The target is a DUF2019 domain-containing protein from Flavobacteriaceae.

Target sequence: MTIKDIKIALEIFEEACIKHAEATEKGDYKTANKYYTKIVKVAKFLKEENAITNLKNYLSSPFVGVRLWAGYYWLTINEQEGIKVLKEIVNSPTIHSLTAETTLSEWKRGNLKIW

Starting minibinder sequence: DVEELLEEIAALVASSEEAREIVDIVRKIIAAARKPDIDEDEIDRYLMKLKRRLFRVKSRGLLSAPSLSRAMRLVYEILRKVLGGDSELLAAFQ

Computed backbone of the complex, before any changes:
Amino acid sequence: MTIKDIKIALEIFEEACIKHAEATEKGDYKTANKYYTKIVKVAKFLKEENAITNLKNYLSSPFVGVRLWAGYYWLTINEQEGIKVLKEIVNSPTIHSLTAETTLSEWKRGNLKIW
Amino acid sequence: DVEELLEEIAALVASSEEAREIVDIVRKIIAAARKPDIDEDEIDRYLMKLKRRLFRVKSRGLLSAPSLSRAMRLVYEILRKVLGGDSELLAAFQ
Repeated sequence: MTIKDIKIALEIFEEACIKHAEATEKGDYKTANKYYTKIVKVAKFLKEENAITNLKNYLSSPFVGVRLWAGYYWLTINEQEGIKVLKEIVNSPTIHSLTAETTLSEWKRGNLKIW
Repeated sequence: DVEELLEEIAALVASSEEAREIVDIVRKIIAAARKPDIDEDEIDRYLMKLKRRLFRVKSRGLLSAPSLSRAMRLVYEILRKVLGGDSELLAAFQ
């Protein structure tokens, strides 16, 4: 696996996170599920390549969908940093605050199976 | 017990009409999940509707932030019971 393939996977991750969040805001569950599947697949690829740490710059993305998903996976890299990102989304006025709250609650209970 | 969890959810919403609507959506998900031929598209549709309804109820001030946190936890517990803890449908509720 090449550095070029990881870079492509990161771009797919970012786009899929943006599209997933947009679909969620519109209530377009079919499009949201399409991009959810894409996010999970590309994240598994990044994990297999030991490249989840390459999500670090996405933790400060201007796109809430990117921060949400990067923060979700970052819980497995650095719990405190992942929690910080997700807590900031919890405090936002968007529908994504619900997802961030649930993710944090389930993580703290040990119920969140990321891998 | 699912019925106890549904009653607890209803008690958290400051409008009996909105509480009934939320509970009705959860009951439809439960019914769909208990069918012998599960229609995942139907369940996904109702999960999105539930998420959007909960957000609207919070935005209208009918559900405080602590009560929303409790309601979401109760919804997740119900869904885990009926869909299984590792269900892709439950993960997509994210």

All structures here are computed rather than measured, and every statement about binding is a prediction drawn from a modeled interface.

## Mutant F55T/M72Y

With F55T/M72Y, predicted affinity decreases sharply relative to the starting design, which serves as the template, meaning the best design so far. In the template, binder F55 on helix 3 rests against target P93, T94, I95 and L98, while binder M72 on helix 4 also meets L98. The mutant cannot be placed reliably on the target, so its contacts are unknown. Threonine may be too small and polar to cover this largely hydrophobic patch, and tyrosine may fit poorly where flexible methionine sits. Neither mutation is kept.

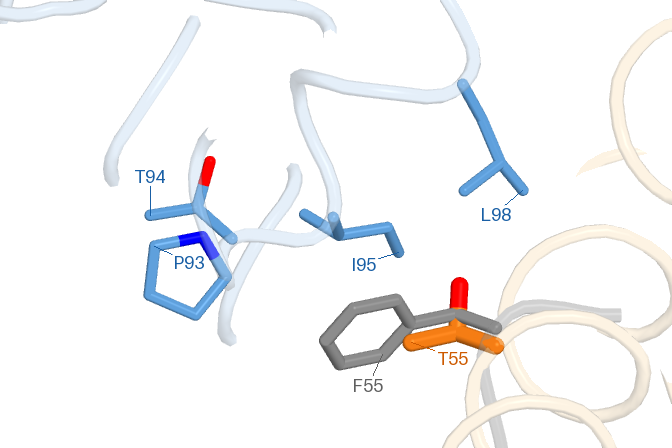
F55T, with the mutant laid onto the template's pose, shows the old side chain in gray, the new one in orange and target P93, T94, I95 and L98 in blue. Dashes in these pictures mark polar contacts in a single prediction; the discussion ignores those that don't recur across predictions.

## Mutant M48D/K58R

M48D/K58R causes a large decrease in predicted affinity. On binder helix 3, M48 lies against target T24, G27 and Y29, whereas K58 only grazes target S92 and S97. No dependable binding mode emerges for the mutant. M48D is the likelier cause, since it puts a short, charged group in a packed position while K58R preserves a peripheral charge, but the two are not tested separately. The template stays.

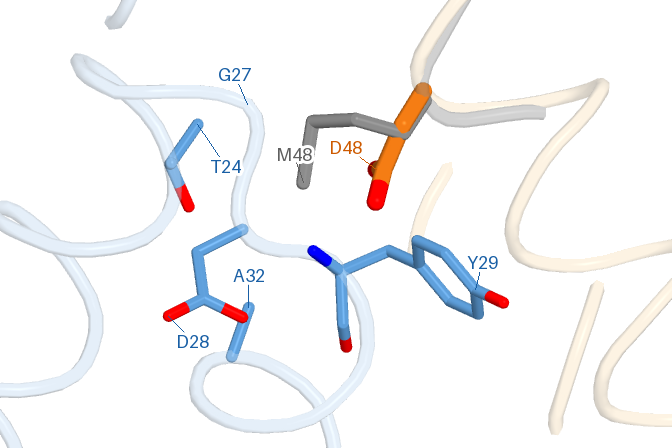
M48D is shown with the mutant overlaid on the template's pose, beside target T24, G27, D28, Y29 and A32.

## Mutant D41H/Q94G

The pair D41H/Q94G decreases predicted affinity steeply and is discarded. Binder D41, on helix 3, both contacts and hydrogen-bonds to target Y29. Q94, the binder's last residue, brushes target H20, W69, Y72, T99 and T103. Histidine may fail to reproduce the aspartate's bond, and glycine may loosen the tail, but the mutant's placement is too uncertain to confirm either idea.

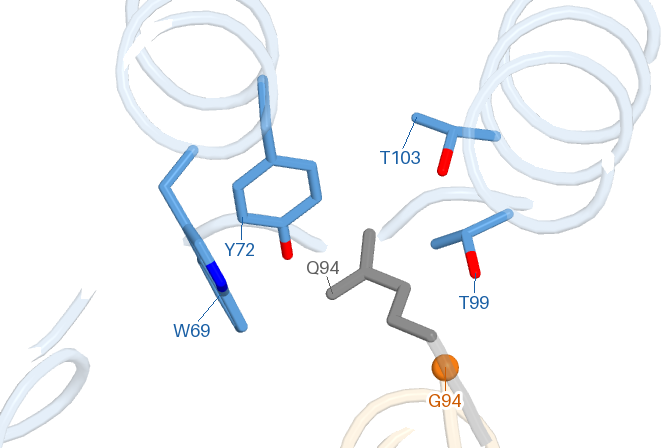
Q94G is shown with target W69, Y72, T99 and T103.

## Mutant D44I/R80H

For D44I/R80H, predicted affinity falls far below the template's. Binder D44 on helix 3 touches target Y29 and hydrogen-bonds to N33, and binder R80 on helix 4 forms a salt bridge with target E106 while leaning on N111. The mutant yields no trustworthy complex. Chemically, isoleucine has no side-chain group for hydrogen bonding, and histidine is shorter than arginine and mostly uncharged, so either polar interaction could be lost. The template is unchanged.

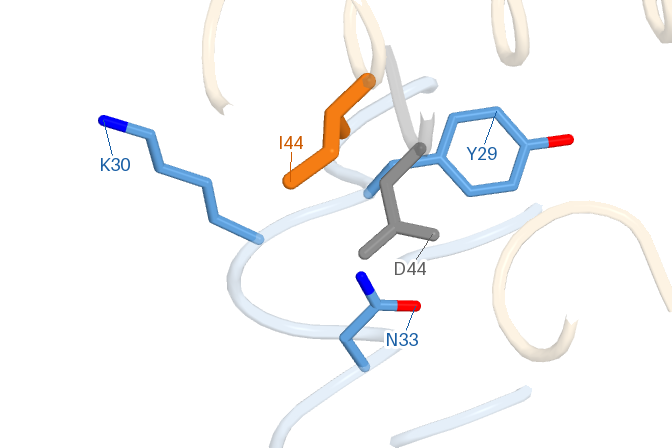
D44I appears beside target Y29, K30 and N33.

## Mutant S69N/R80Y

S69N/R80Y greatly decreases predicted affinity and is not kept. Both mutations lie on binder helix 4, where S69 hydrogen-bonds to target E101 and R80 pairs with target E106. With no reliable model of the bound mutant, the explanation is an inference: asparagine can still donate a hydrogen bond, though from a different distance, but tyrosine cannot supply the positive charge that complements E106.

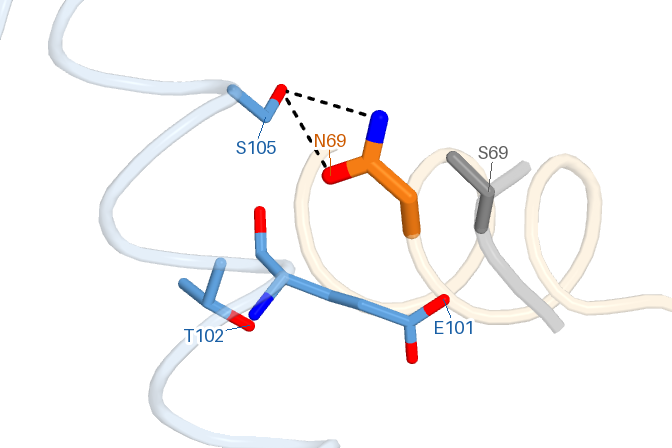
S69N is drawn with target E101, T102 and S105.

## Mutant D44Q/M48E

Introducing D44Q/M48E brings a large drop in predicted affinity. In the template, both binder residues lie against target Y29; where their replacements sit is unresolved. Glutamate is closer to methionine in length than aspartate is, yet both acids at position 48 accompany heavy losses. This suggests that the surface around target T24, G27 and Y29 prefers a nonpolar partner, although D44Q may contribute. The starting design remains the template.

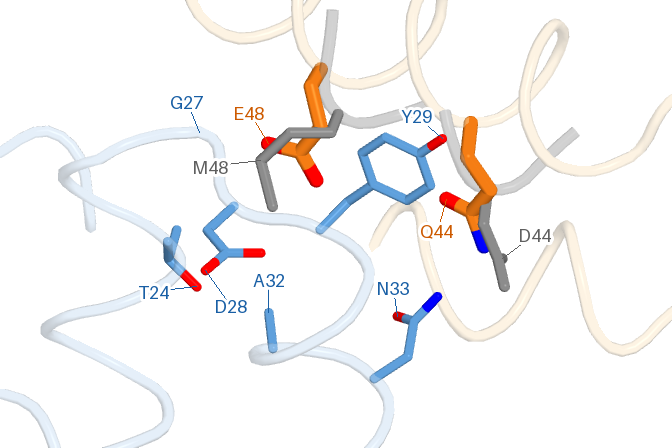
M48E and D44Q are shown with target T24, G27, D28, Y29, A32 and N33.

## Mutant F55W/Q94L

With F55W/Q94L, predicted affinity increases. Binder W55 covers the same target residues as phenylalanine, P93, T94, I95 and L98, but offers them a broader ring system. At the binder's tail, L94 settles against target T102, where glutamine makes only glancing contacts nearby. Both mutations plausibly bury more nonpolar surface, and their shares cannot be separated. This mutant becomes the template.

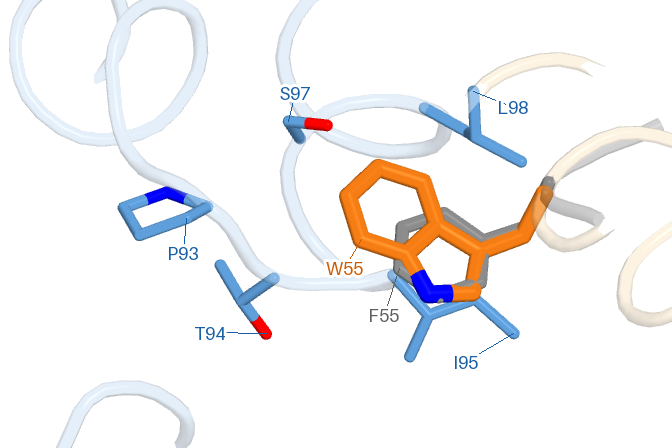
F55W appears with target P93, T94, I95, S97 and L98.

## Mutant R52Q/R73N

R52Q/R73N increases predicted affinity over the new template. On binder helix 3, R52 hydrogen-bonds to the backbone of target E25 and contacts G27 and I95. Q52 bonds to the backbone of target T24 instead and keeps the G27 contact.

On binder helix 4, R73 only skims target S105 and R109, whereas N73 hydrogen-bonds to S105 and rests against R109. Removing a positive charge near a target arginine may also ease repulsion. Elsewhere, binder E88 gains a hydrogen bond to target Y36. Both mutations are carried forward.

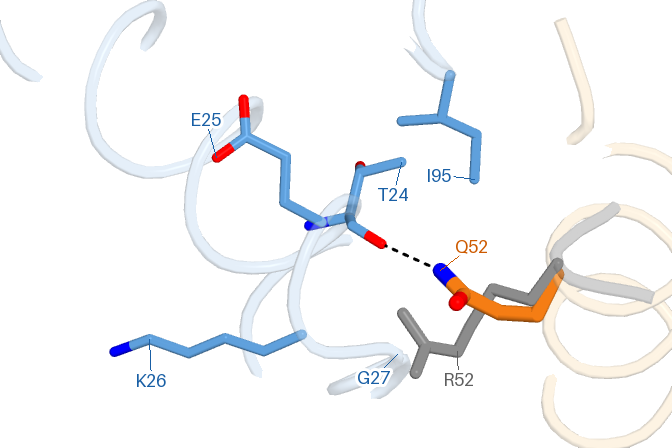
R52Q is shown beside target T24, E25, K26, G27 and I95.

## Mutant Q52H/E77D

The pair Q52H/E77D yields an increase in predicted affinity. Binder H52 retains glutamine's hydrogen bond to the target T24 backbone, adds one to the G27 backbone, and lies against E25 and I95 as well as G27. A compact ring with polar nitrogens seems well suited to exposed backbone beside a hydrophobic residue.

On binder helix 4, E77 has no lasting target contact, but D77 forms a salt bridge with target R109. The charge is the same, so the difference is probably geometric. Binder K58 also gains contact with target L98 as binder L68 loses it. This mutant is the new template.

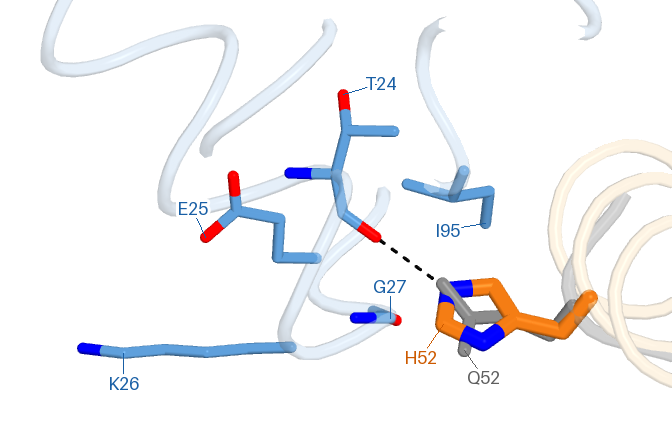
Q52H is drawn with target T24, E25, K26, G27 and I95.

## Mutant K58Y/R80Y

With K58Y/R80Y, predicted affinity decreases sharply. Binder K58 hydrogen-bonds to target S97 and lies along L98, and binder R80 engages target E106 and N111. Neither tyrosine holds a steady contact with the target. Added packing of binder L68 and S69 against target L98 and E101, respectively, does not compensate. Rigid, neutral rings appear to be poor substitutes for these flexible, positive side chains, and the template stays.

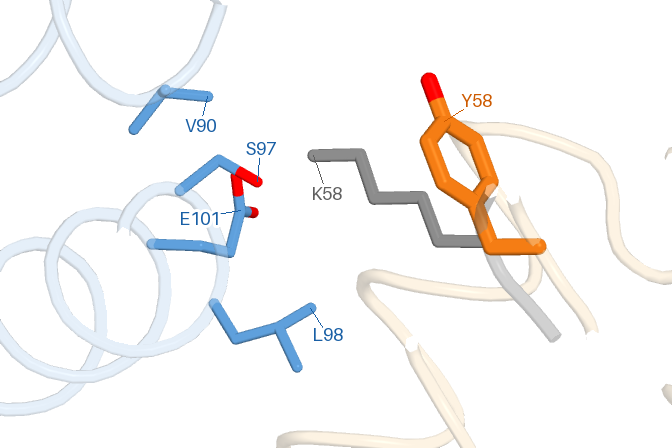
K58Y appears with target V90, S97, L98 and E101.

## Mutant R45M/N73Q

R45M/N73Q decreases predicted affinity and is set aside. On binder helix 3, M45 contacts target Y29 just as arginine does. Binder Q73, however, loses asparagine's hydrogen bond to target S105 and only brushes S105 and R109, suggesting that an extra methylene misplaces the amide. Binder W55 also loses contact with target L98, and the salt bridge from binder D86 to target K113 disappears.

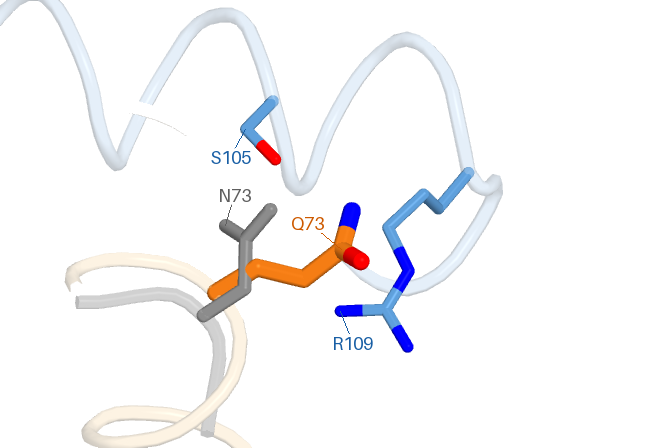
N73Q is shown with target S105 and R109.

## Mutant M72I/R80S

For M72I/R80S, the decrease in predicted affinity is large. Binder I72 meets target E101 and T102 in place of methionine's partner L98, and binder L68 replaces K58 against L98. Binder S80 loses both the salt bridge to target E106 and the contact with N111. Histidine, tyrosine and serine at position 80 all accompany large losses, which points to the arginine as important, although a second mutation is present each time. The template is retained.

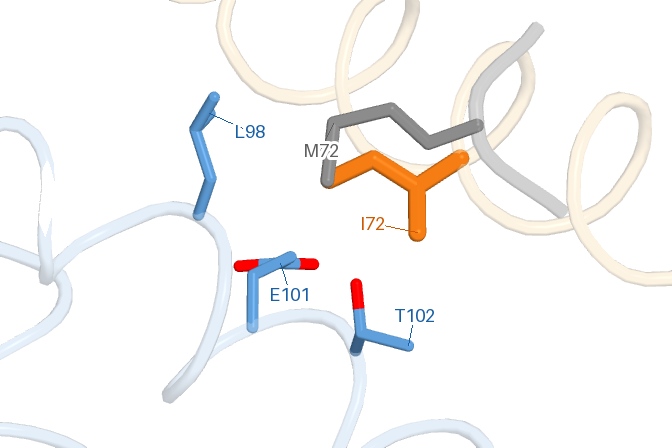
M72I is drawn beside target L98, E101 and T102.

## Mutant L54V/L94V

L54V/L94V leaves predicted affinity about the same. On binder helix 3, V54 sits against target L98, which leucine scarcely reaches. Binder V94 keeps the contact with target T102 and adds a hydrogen bond from its backbone to target T99. These gains may be offset by losses, since binder K58 leaves target L98 and binder D86 no longer pairs with target K113. The mutations are not adopted.

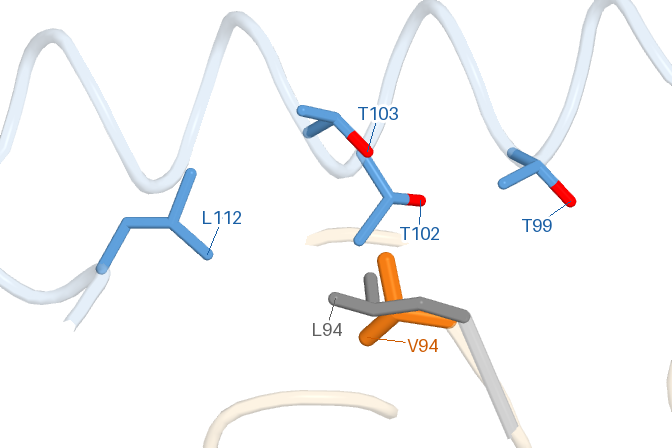
L94V appears with target T99, T102, T103 and L112.

## Mutant D77N/A92E

After D77N/A92E, predicted affinity is essentially unchanged. Binder N77 trades the salt bridge with target R109 for a hydrogen bond. On binder helix 5, E92 keeps alanine's contact with target Y36 and extends to N33, while binder W55 and K58 both lose touch with target L98. The substitutions may each be tolerated, or their effects may cancel. The template stays.

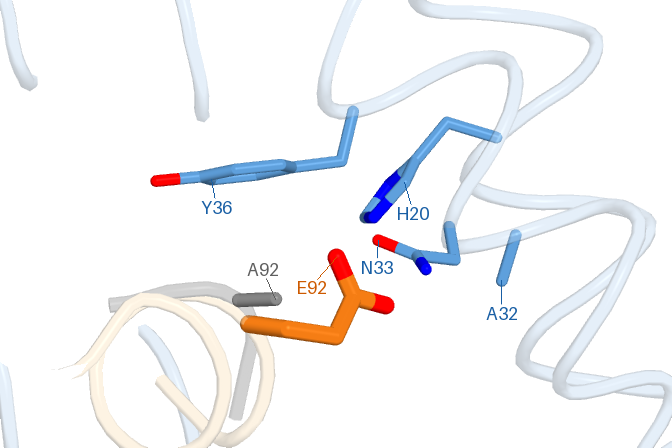
A92E is shown with target H20, A32, N33 and Y36.

## Mutant N73I/E88I

N73I/E88I produces a decrease in predicted affinity. Binder N73 and E88, the latter on helix 5, hydrogen-bond to target S105 and Y36, respectively. Isoleucine can bond to neither hydroxyl: I73 only grazes target S105 and R109, and I88 has no stable partner. Binder K58 also disengages from target S97 and L98, and binder M72 leaves L98 as binder L68 moves in. The lost hydrogen bonds are a plausible cause, and neither mutation is kept.

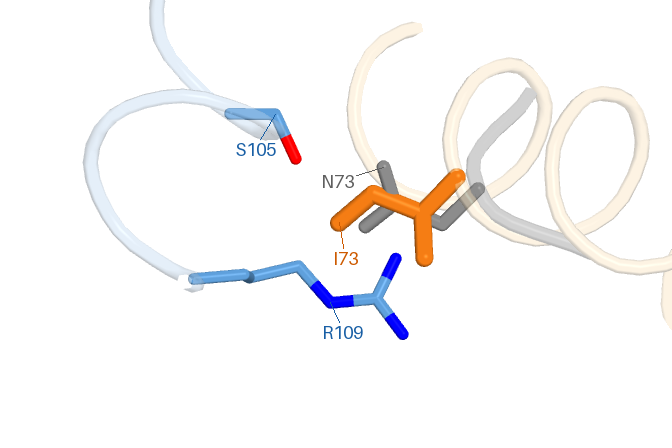
N73I is drawn with target S105 and R109.

## Mutant Y76F/E88D

With Y76F/E88D, predicted affinity decreases. On binder helix 4, F76 keeps tyrosine's contact with target T102 and adds E106. Binder D88 preserves glutamate's charge but loses its hydrogen bond to target Y36, probably for lack of reach. Binder W55 and K58 give way to L68 against target L98, and binder N73 gains contact with target R109. The missing Y36 bond echoes the previous mutant, though a cost from Y76F cannot be excluded. The template holds.

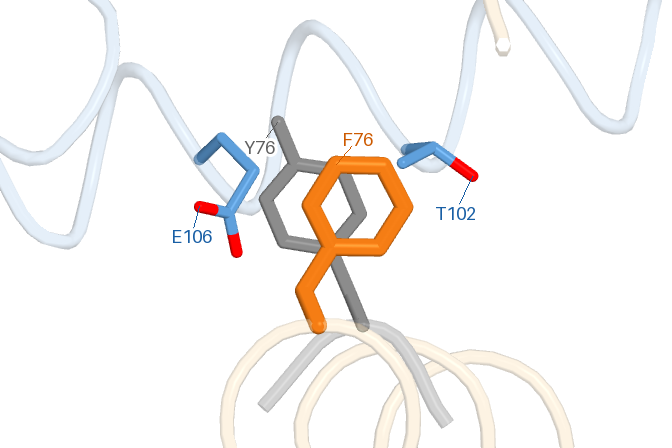
Y76F appears beside target T102 and E106.

## Mutant D44S/R45D

D44S/R45D makes little difference to predicted affinity. Both binder positions still lie against target Y29, and S44 forms a hydrogen bond to target N33 that D44 lacks in this template. The tolerated charge reversal at position 45 suggests that its contact with the tyrosine does not require a positive side chain. The template is kept.

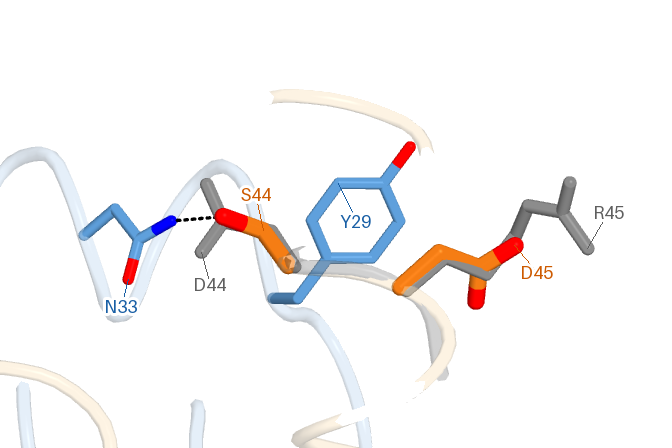
D44S and R45D are shown with target Y29 and N33.

## The resulting design

The best design overall is the template established by Q52H/E77D. It differs from the start by R52H/F55W/R73N/E77D/Q94L, has much higher predicted affinity, and forms a confidently modeled interface.

Final sequence: DVEELLEEIAALVASSEEAREIVDIVRKIIAAARKPDIDEDEIDRYLMKLKHRLWRVKSRGLLSAPSLSRAMNLVYDILRKVLGGDSELLAAFL

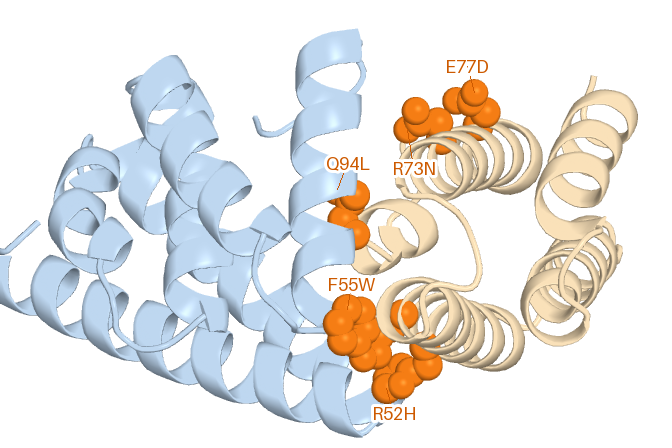
The whole final complex shows the target in pale blue, the binder in pale orange and the side chains that differ from the start as orange spheres.

## What the predictions favor

Because mutations come in pairs, preferences at single positions are inferences. On binder helix 3, the predictions favor nonpolar M48 against target T24, G27 and Y29, a large aromatic at 55 over target P93, T94, I95 and L98, and histidine at 52 to bond with the target backbone. Binder D41, K51 and K58 supply hydrogen bonds to target Y29, T99 and S97, respectively.

On helix 4, binder M72 and Y76 cover target L98 and T102, flanked by matched polar groups: binder S69 with target E101, N73 with target S105, D77 with target R109 and, apparently most important, R80 with target E106. Toward the binder's end, the predictions favor glutamate at 88, long enough to reach target Y36, and leucine or valine at 94 against target T102.

Binder positions 44, 45, 54, 77 and 92 accept at least some substitutions. The predictions argue against acids at 48, a small polar residue at 55, a longer or nonpolar replacement for N73, a shorter or nonpolar replacement for E88, and giving up R80.